# Editing a minibinder against a Flavobacteriaceae DUF4369 domain-containing protein

The binder covered a patch of strands, loops and helix on its target, a DUF4369 domain-containing protein from Flavobacteriaceae. Phenylalanines in the loops lay among glutamines, arginines and lysines. Every structure and binding effect described here was predicted by computation, not measured.

Target sequence: MKKAFRSFRFIILIFILVGWPHESIAQNGFQEGYVVTKTNDTLYGVVRDRKLGAFAKLYKKIKFKGKKGKSRYAAKDLIAYKNGDITFEIMKTTRTGQFFNQQLQLSDSGDYEFFKVIHKGNVSYYMLEFEDADSGHIDGNAYFKKENEDILIRINQGVFGLKRKKLARYFSDYPELSQRILNKQLNSPLEIVRFYNTWKIDN

Starting binder: QDDLSLDELERELEKQLSEVLNNDGLDADDPASRRRAIRRLRSRLSRRFRRRIAQQVSQGYNPADFMDDEQDVIQALQQ

The two are predicted to dock like this:
């Protein structure tokens, strides 16, 4: 018992030391990453993210330091970028749809938006972030996009949660998944999209 | 509030419902609890705001996209 107790303390100490976040030490908000330019060139270096909210006007560009020096990129200049462990894809979209059933349409006349990539596949899972004016916290709206479609569907509605009937129709080619969504057997958008994409490879 | 976009209307409704739920809790399977939450939600919203939502819903409401609790709230706001 005392030996197991000392081993438990030693294990806890090791986990504390090893489990301490080894997040990149961001100097002035820079983290390792890359940018993907409109010519489809990937440039590796350090990236400083854009800002949201009150200071977005001053900090809406992505700063990049690479082998050839410093650059600042607007949304129109990039296809994608990575800042630390987080990847963003840039798309031009317009808002379409109706009350409580909105979606985004890819459009050459749309606004550039920065989509945080949660999962990529035959259906991709994106987050479109914003700063909540009341709390100052970063919130977001979640979207699914089929790779061959120009539509991003909104998958949740605030405190109402997942739009389960909409998702059941969205995944109607996989009826077992649709039913698991409807009957609340699946609640995680990440699990839903992973099940679909795995199934879709063979179907 | 009279010039709110669709996004702003949705966000304000969700905020007010969230505040009701924090104060009272909403049991999805308890009709009495749901009726109390809906009544409190309506009292927190101005008549003009509720009319604006009712107009938007009447122009574009598709019940096939909504769960029963979403429909219950939307229908109550139309009355």
């Amino acid at each position: 018992m005392k030996k197991a107790f000392r081993s438990f303390r030693f294990i806890i100490l090791i986990f504390i030391l090893v489990g301490w976040p080894h997040e990149s030490i961001a100097q002035n908000g820079f983290q390792e990453g890359y940018v993907v330019t409109k010519t489809n060139d990937t440039l590796y270096g350090v990236v400083r993210d854009r800002k949201l909210g009150a200071f977005a006007k001053l900090y809406k560009k992505i700063k990049f330091k690479g082998k050839k020096g410093k650059s600042r990129y607007a949304a129109k200049d990039l296809i994608a970028y990575k800042n630390g462990d987080i990847t963003f894809e840039i798309m031009k979209t317009t808002r379409t749809g109706q009350f409580f059933n909105q979606q985004l349409q890819l459009s050459d006349s749309g606004d550039y938006e920065f989509f945080k990539v949660i999962h990529k596949g035959n259906v991709s899972y994106y987050m479109l972030e914003f700063e909540d004016a009341d709390s100052g916290h970063i919130d977001g709206n979640a979207y699914f996009k089929k790779e061959n479609e120009d539509i991003l569907i909104r998958i949740n509605q605030g405190v109402f949660g997942l739009k389960r009937k909409k998702l059941a129709r969205y995944f109607s080619d996989y009826p077992e998944l649709s039913q698991r969504i409807l009957n609340k057997q699946l609640n995680s958008p990440l699990e839903i999209v992973r099940f679909y994409n795995t199934w879709k490879i063979d179907n | 509030q009279d010039d709110l976009s669709l996004d702003e209307l949705e966000r304000e409704l969700e905020k007010q419902l969230s505040e009701v739920l924090n104060n009272d809790g909403l049991d999805a399977d308890d009709p009495a609890s749901r009726r109390r939450a809906i009544r409190r939600l309506r009292s927190r919203l101005s008549r003009r705001f509720r009319r604006r939502i009712a107009q938007q819903v009447s122009q574009g409401y598709n019940p096939a996209d909504f769960m029963d609790d979403e429909q219950d709230v939307i229908q109550a706001l139309q009355q």

The binder had 79 residues, so every residue numbered higher belongs to the target. Helix 1 ran across target Phe99, Phe100 and Phe160, helix 3 met Phe99, and the following loop and helix 4 reached Lys165 and Phe160. Each design was compared with the reference, the best binder up to that point.

Design 1. A64L enlarged a binder loop alanine that only grazed target Lys165 and Arg169. The variant was predicted to bind worse and was dropped. Leu64 found no stable partner, and the backbone of binder Phe66 lost its hydrogen bond to Lys165. The extra bulk may have shifted the loop.

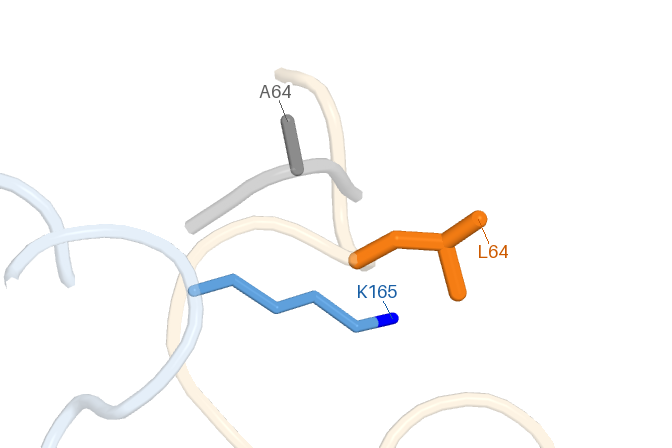
A64L near target Lys165, with the old binder laid onto the new pose; the old side chain is gray, the new one orange and the target residue blue. Throughout, dashed lines are the polar contacts of just the one model drawn; the discussion ignores those that don't recur across predictions.

Design 2. D69S removed a negative charge from helix 4, where Asp69 had only brushed target Phe160. The model suggested enhanced recognition of the target, and this design became the reference. Ser69 touched Phe160 just as lightly, so the contacts did not explain the gain.

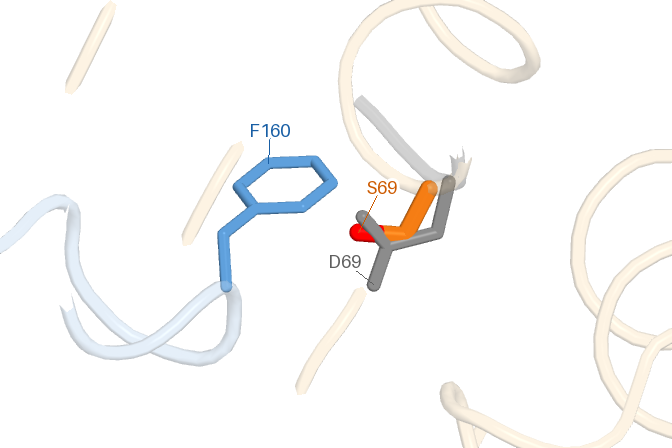
D69S beside target Phe160.

Design 3. G60A added a methyl group to a loop glycine in faint contact with target Gln98. The predicted association seemed to hold, and the reference kept Gly60. Ala60 remained at the edge of Gln98. New contacts elsewhere, including a salt bridge from binder Asp68 to Lys165, brought no net benefit.

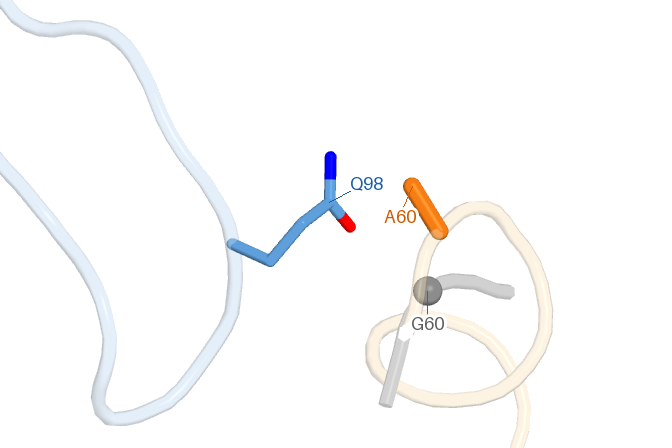
G60A next to target Gln98.

Design 4. E10I replaced a helix 1 glutamate that lay against target Phe99, Phe100 and Gln102. Glu10 also hydrogen-bonded to Gln102, Gln157 and the Phe100 backbone, and formed a salt bridge with Arg154. Computed binding went down sharply, and the edit was discarded. The variant could not be placed reliably on the target. Isoleucine's side chain can neither accept hydrogen bonds nor pair with arginine, which probably left those polar partners unsatisfied.

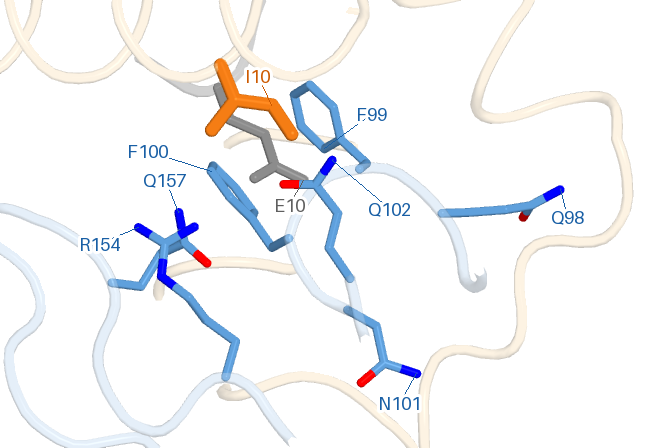
E10I among target Phe99, Phe100, Gln102, Arg154 and Gln157.

Design 5. L13W/V73M enlarged Leu13 in helix 1, which rested on target Phe99 and Phe100, and Val73 in helix 4, which rested on Phe160. Predicted affinity came out behind the reference, and neither edit was kept. Trp13 contacted Phe100 and Phe160 but left Phe99, while Met73 stayed on Phe160. Binder Glu10 also stopped packing against Gln102. Crowding was a plausible cause, though neither edit was tested alone.

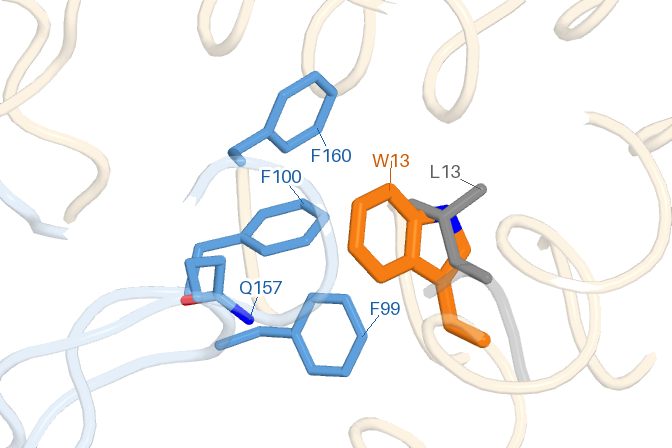
L13W with target Phe99, Phe100, Gln157 and Phe160.

Design 6. E14D shortened a helix 1 glutamate that paired with target Arg154, hydrogen-bonded to Gln157 and lay against Gln157 and Gly158. This variant bound worse in the model, so Glu14 stayed. Asp14 hydrogen-bonded to Gln157 and the Gly158 backbone but lost the salt bridge. Aspartate carries the same charge on a chain one carbon shorter, so the likely problem was reach.

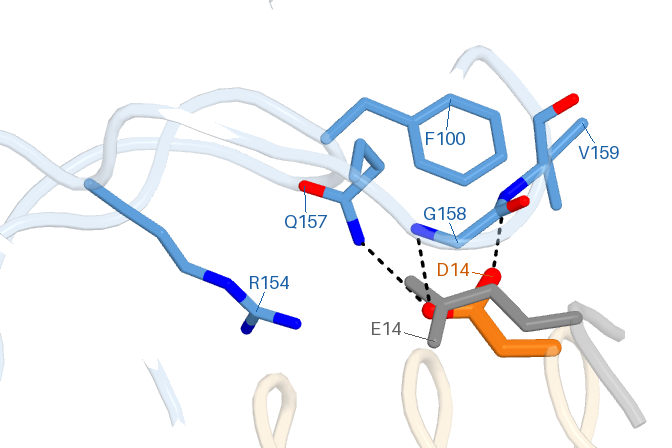
E14D with target Arg154, Gln157 and Gly158.

Design 7. E14L/E70G replaced both Glu14, the partner of target Arg154 and Gln157, and helix 4's Glu70, which lay on Phe160 and paired with Lys163. The model suggested hindered recognition, and the reference stood. Leu14 packed against Phe100, Gln157 and Phe160, while Gly70 hardly reached Phe160. The new nonpolar contacts apparently did not repay the lost salt bridges, and glycine may also have loosened the helix.

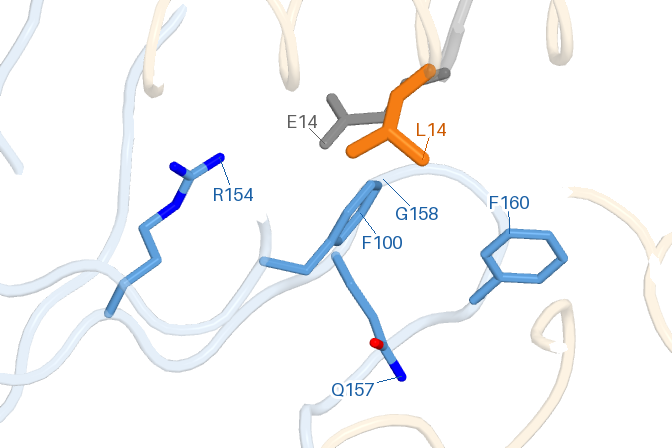
E14L among target Phe100, Arg154, Gln157 and Phe160.

Design 8. L9M/E14D changed helix 1's Leu9, which skimmed target Phe99, and again shortened the glutamate that reached Arg154. The modelled association seemed to deteriorate, and both edits were set aside. Met9 settled against Phe99, but Asp14 again missed Arg154. Whatever methionine contributed, it did not rescue the shorter acid.

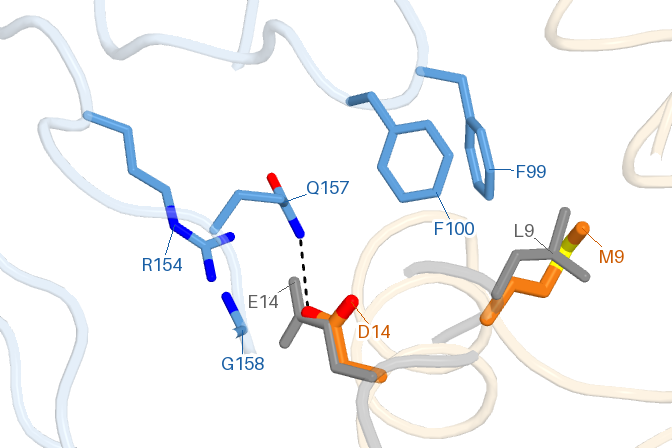
L9M/E14D with target Phe99, Arg154, Gln157 and Gly158.

Design 9. G60I put a branched side chain on the loop glycine that grazed target Gln98. Predicted binding fell steeply, and the edit was dropped. No trustworthy arrangement of the complex emerged. Since alanine had been tolerated here, the likely obstacle was isoleucine's size or branching rather than a strict need for glycine.

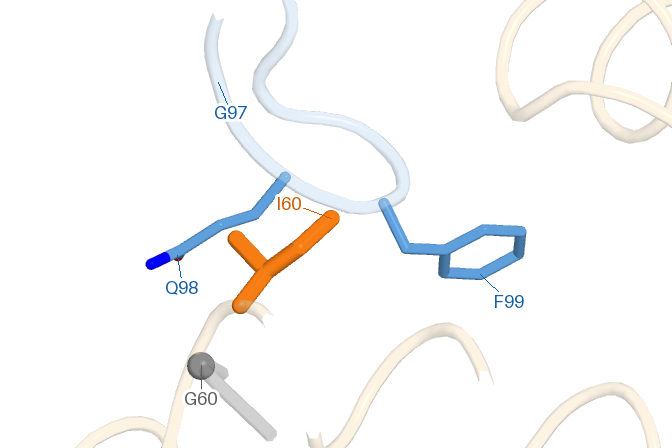
G60I laid onto the earlier design's pose, near target Gly97, Gln98 and Phe99.

Design 10. D7T replaced a helix 1 aspartate that formed a salt bridge with target Arg95 and a hydrogen bond with Gln102. The affinity prediction was flat, and the reference kept Asp7. Thr7 hydrogen-bonded to both partners, while binder Arg11 gained a salt bridge to Asp132 and Glu70 lost its own to Lys163. A neutral polar group seemed sufficient at this position.

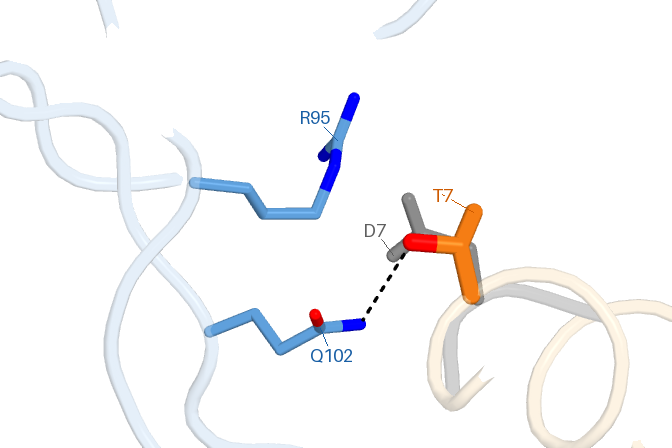
D7T with target Arg95 and Gln102.

Design 11. E10P put proline in place of the glutamate bonded to target Phe100, Gln102, Arg154 and Gln157. Computed affinity came out far behind the reference, which stayed unchanged. The binder had no dependable position on the target. Proline can disrupt a helix, but isoleucine had fared similarly, so losing the carboxylate may have been enough.

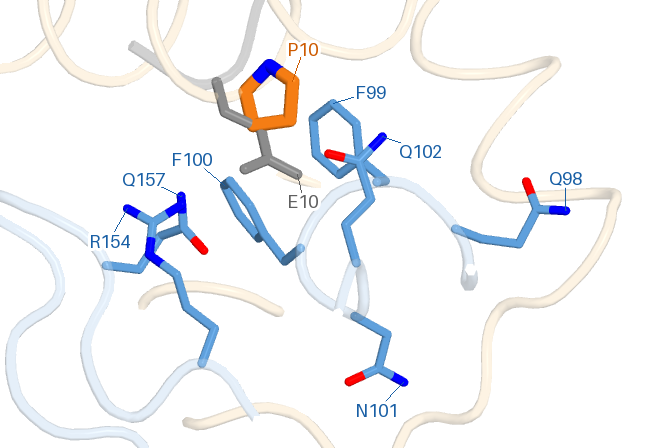
E10P among target Phe99, Phe100, Gln102, Arg154 and Gln157.

Design 12. V57I/I74L altered Val57 in helix 3, which sat against target Phe99, and Ile74 in helix 4, which scarcely reached Phe100. The variant was predicted to bind better and became the reference, carrying both edits alongside D69S. Leu74 packed against Phe99 and Phe100, and binder Leu9 gained contact with Phe99, although Ile57 now only brushed that ring. Leucine branches farther from the backbone than isoleucine and may have fitted the rings better, but the gain could be assigned only to the pair.

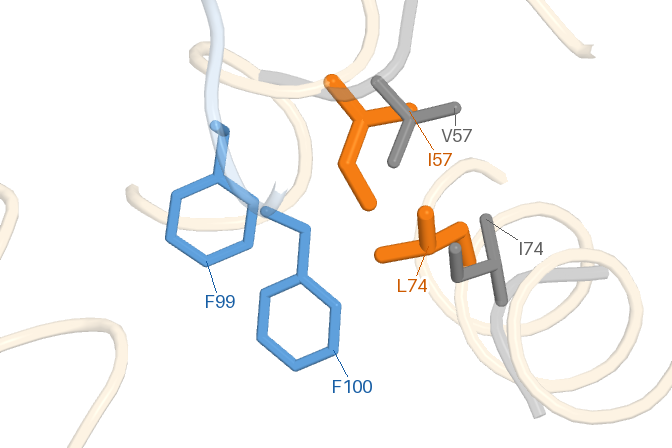
V57I/I74L beside target Phe99 and Phe100.

Design 13. L6E/E14D put a charge in place of helix 1's Leu6, then resting on target Arg95, and shortened Glu14, which touched Phe100, Arg154, Gln157 and Gly158. The model suggested severely hindered recognition, and neither edit was kept. Glu6 hydrogen-bonded to Gln102, binder Glu10 lost its own bond to that residue, and Asp14 again lacked the salt bridge. Binder Leu13 and Leu17 also lost packing on Phe99 and Phe160, respectively. Competition for Gln102 may have compounded the cost of E14D, although that edit had been tested alone only on an earlier reference.

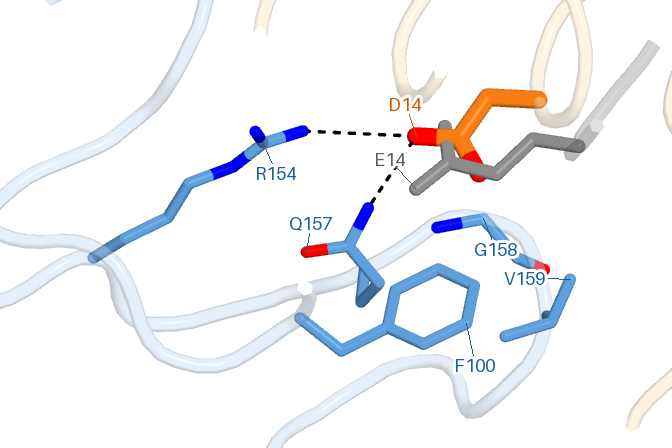
E14D near target Phe100, Arg154, Gln157 and Gly158.

Design 14. E10N/E14L removed both glutamates that paired with target Arg154. Glu10 also engaged Arg95, Phe99, Phe100 and Gln102, while Glu14 hydrogen-bonded to Gln157. Modelled binding went down by a large margin, and the reference stood. The complex was too uncertain for contacts to be read. Leaving Arg154 without either acidic partner was a likely cause.

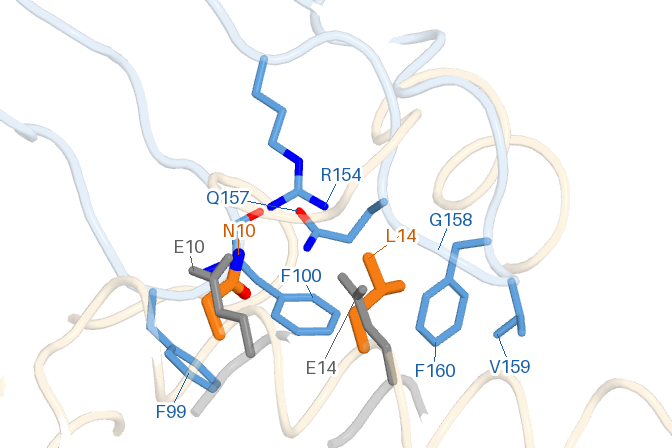
E10N/E14L laid onto the earlier design's pose, near target Phe99, Phe100, Arg154 and Gln157.

Design 15. L17Y introduced an aromatic ring in helix 1, where Leu17 lay against target Val159 and Phe160. Predicted affinity came out ahead, making this design the reference. Tyr17 kept both partners. Binder Glu14 gained packing on Phe160 and Ser18 on Val159, while Ser69 and Leu21 lost the corresponding contacts. The broad ring may have seated this part of the helix better on the target loop.

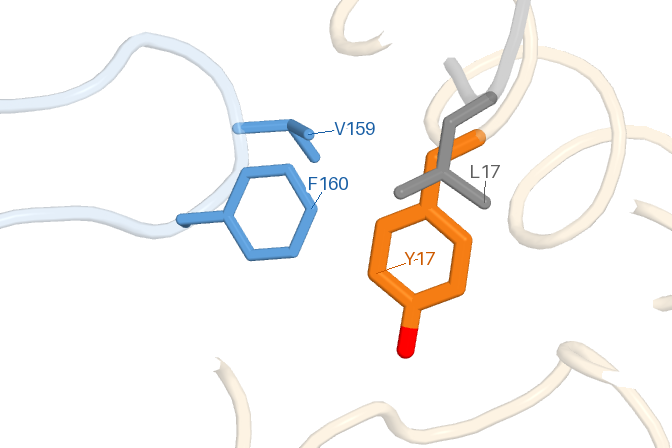
L17Y against target Val159 and Phe160.

Design 16. E10Q/F66Y neutralized Glu10, a partner of target Arg154, and added a hydroxyl to loop residue Phe66, which lay on Phe100 and Asn101 and bonded to Lys165 through its backbone. The variant was predicted to bind worse and was not kept. Gln10 retained hydrogen bonds to Gln102 and the Phe100 backbone but lost Arg154 and Gln157. Tyr66 kept the old contacts and added a hydrogen bond to the Phe99 backbone. The missing charge was a plausible cause, though the edits were not separated.

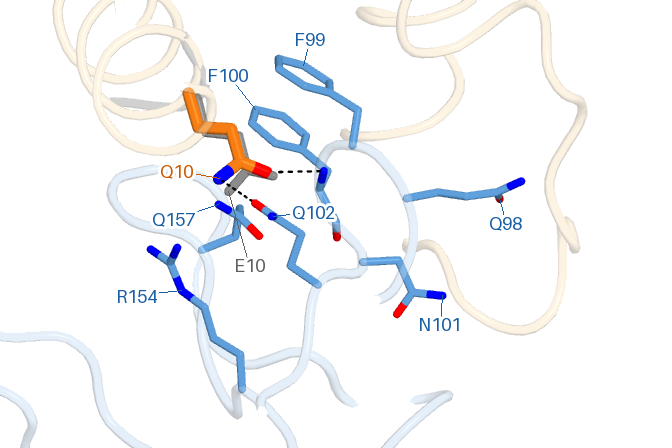
E10Q among target Phe99, Phe100, Gln102, Arg154 and Gln157.

The best binder overall was design 15, carrying L17Y/V57I/D69S/I74L. It was predicted to bind far better than the starting binder, and its interface was modelled with confidence.

Final binder: QDDLSLDELERELEKQYSEVLNNDGLDADDPASRRRAIRRLRSRLSRRFRRRIAQQISQGYNPADFMDSEQDVLQALQQ

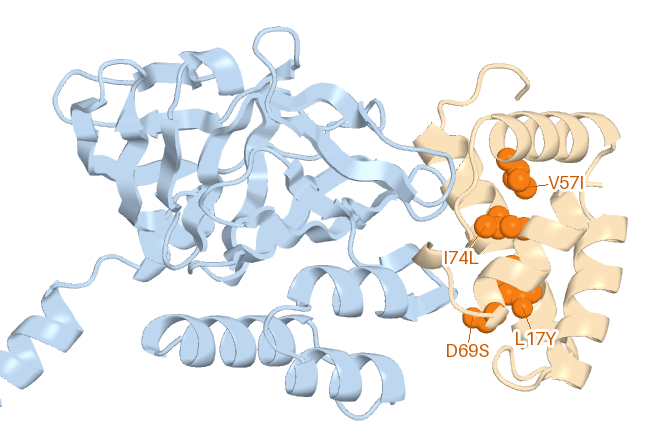
The final complex, with the target pale blue, the binder pale orange and the side chains changed by L17Y/V57I/D69S/I74L as orange spheres.

Against this target, the predictions favored glutamate at binder positions 10 and 14, with the charge and length to engage target Arg154 and Gln157. Every design that altered either position fell behind. Around them, the predictions favored hydrophobic side chains on the target's phenylalanine loops: Leu9 and Ile53 on Phe99, Leu13 on Phe99 and Phe100, Phe66 and Leu74 on Phe100, and Tyr17 and Val73 on Phe160. Leu74 was supported only together with Ile57, and serine was preferred to aspartate at position 69 for reasons the contacts left open. Position 7 accepted aspartate or threonine, and position 60 glycine or alanine. The predictions argued against bulky replacements at loop positions 60 and 64, against enlarging positions 13 and 73 together, and against trading the glutamates' salt bridges for more nonpolar contact.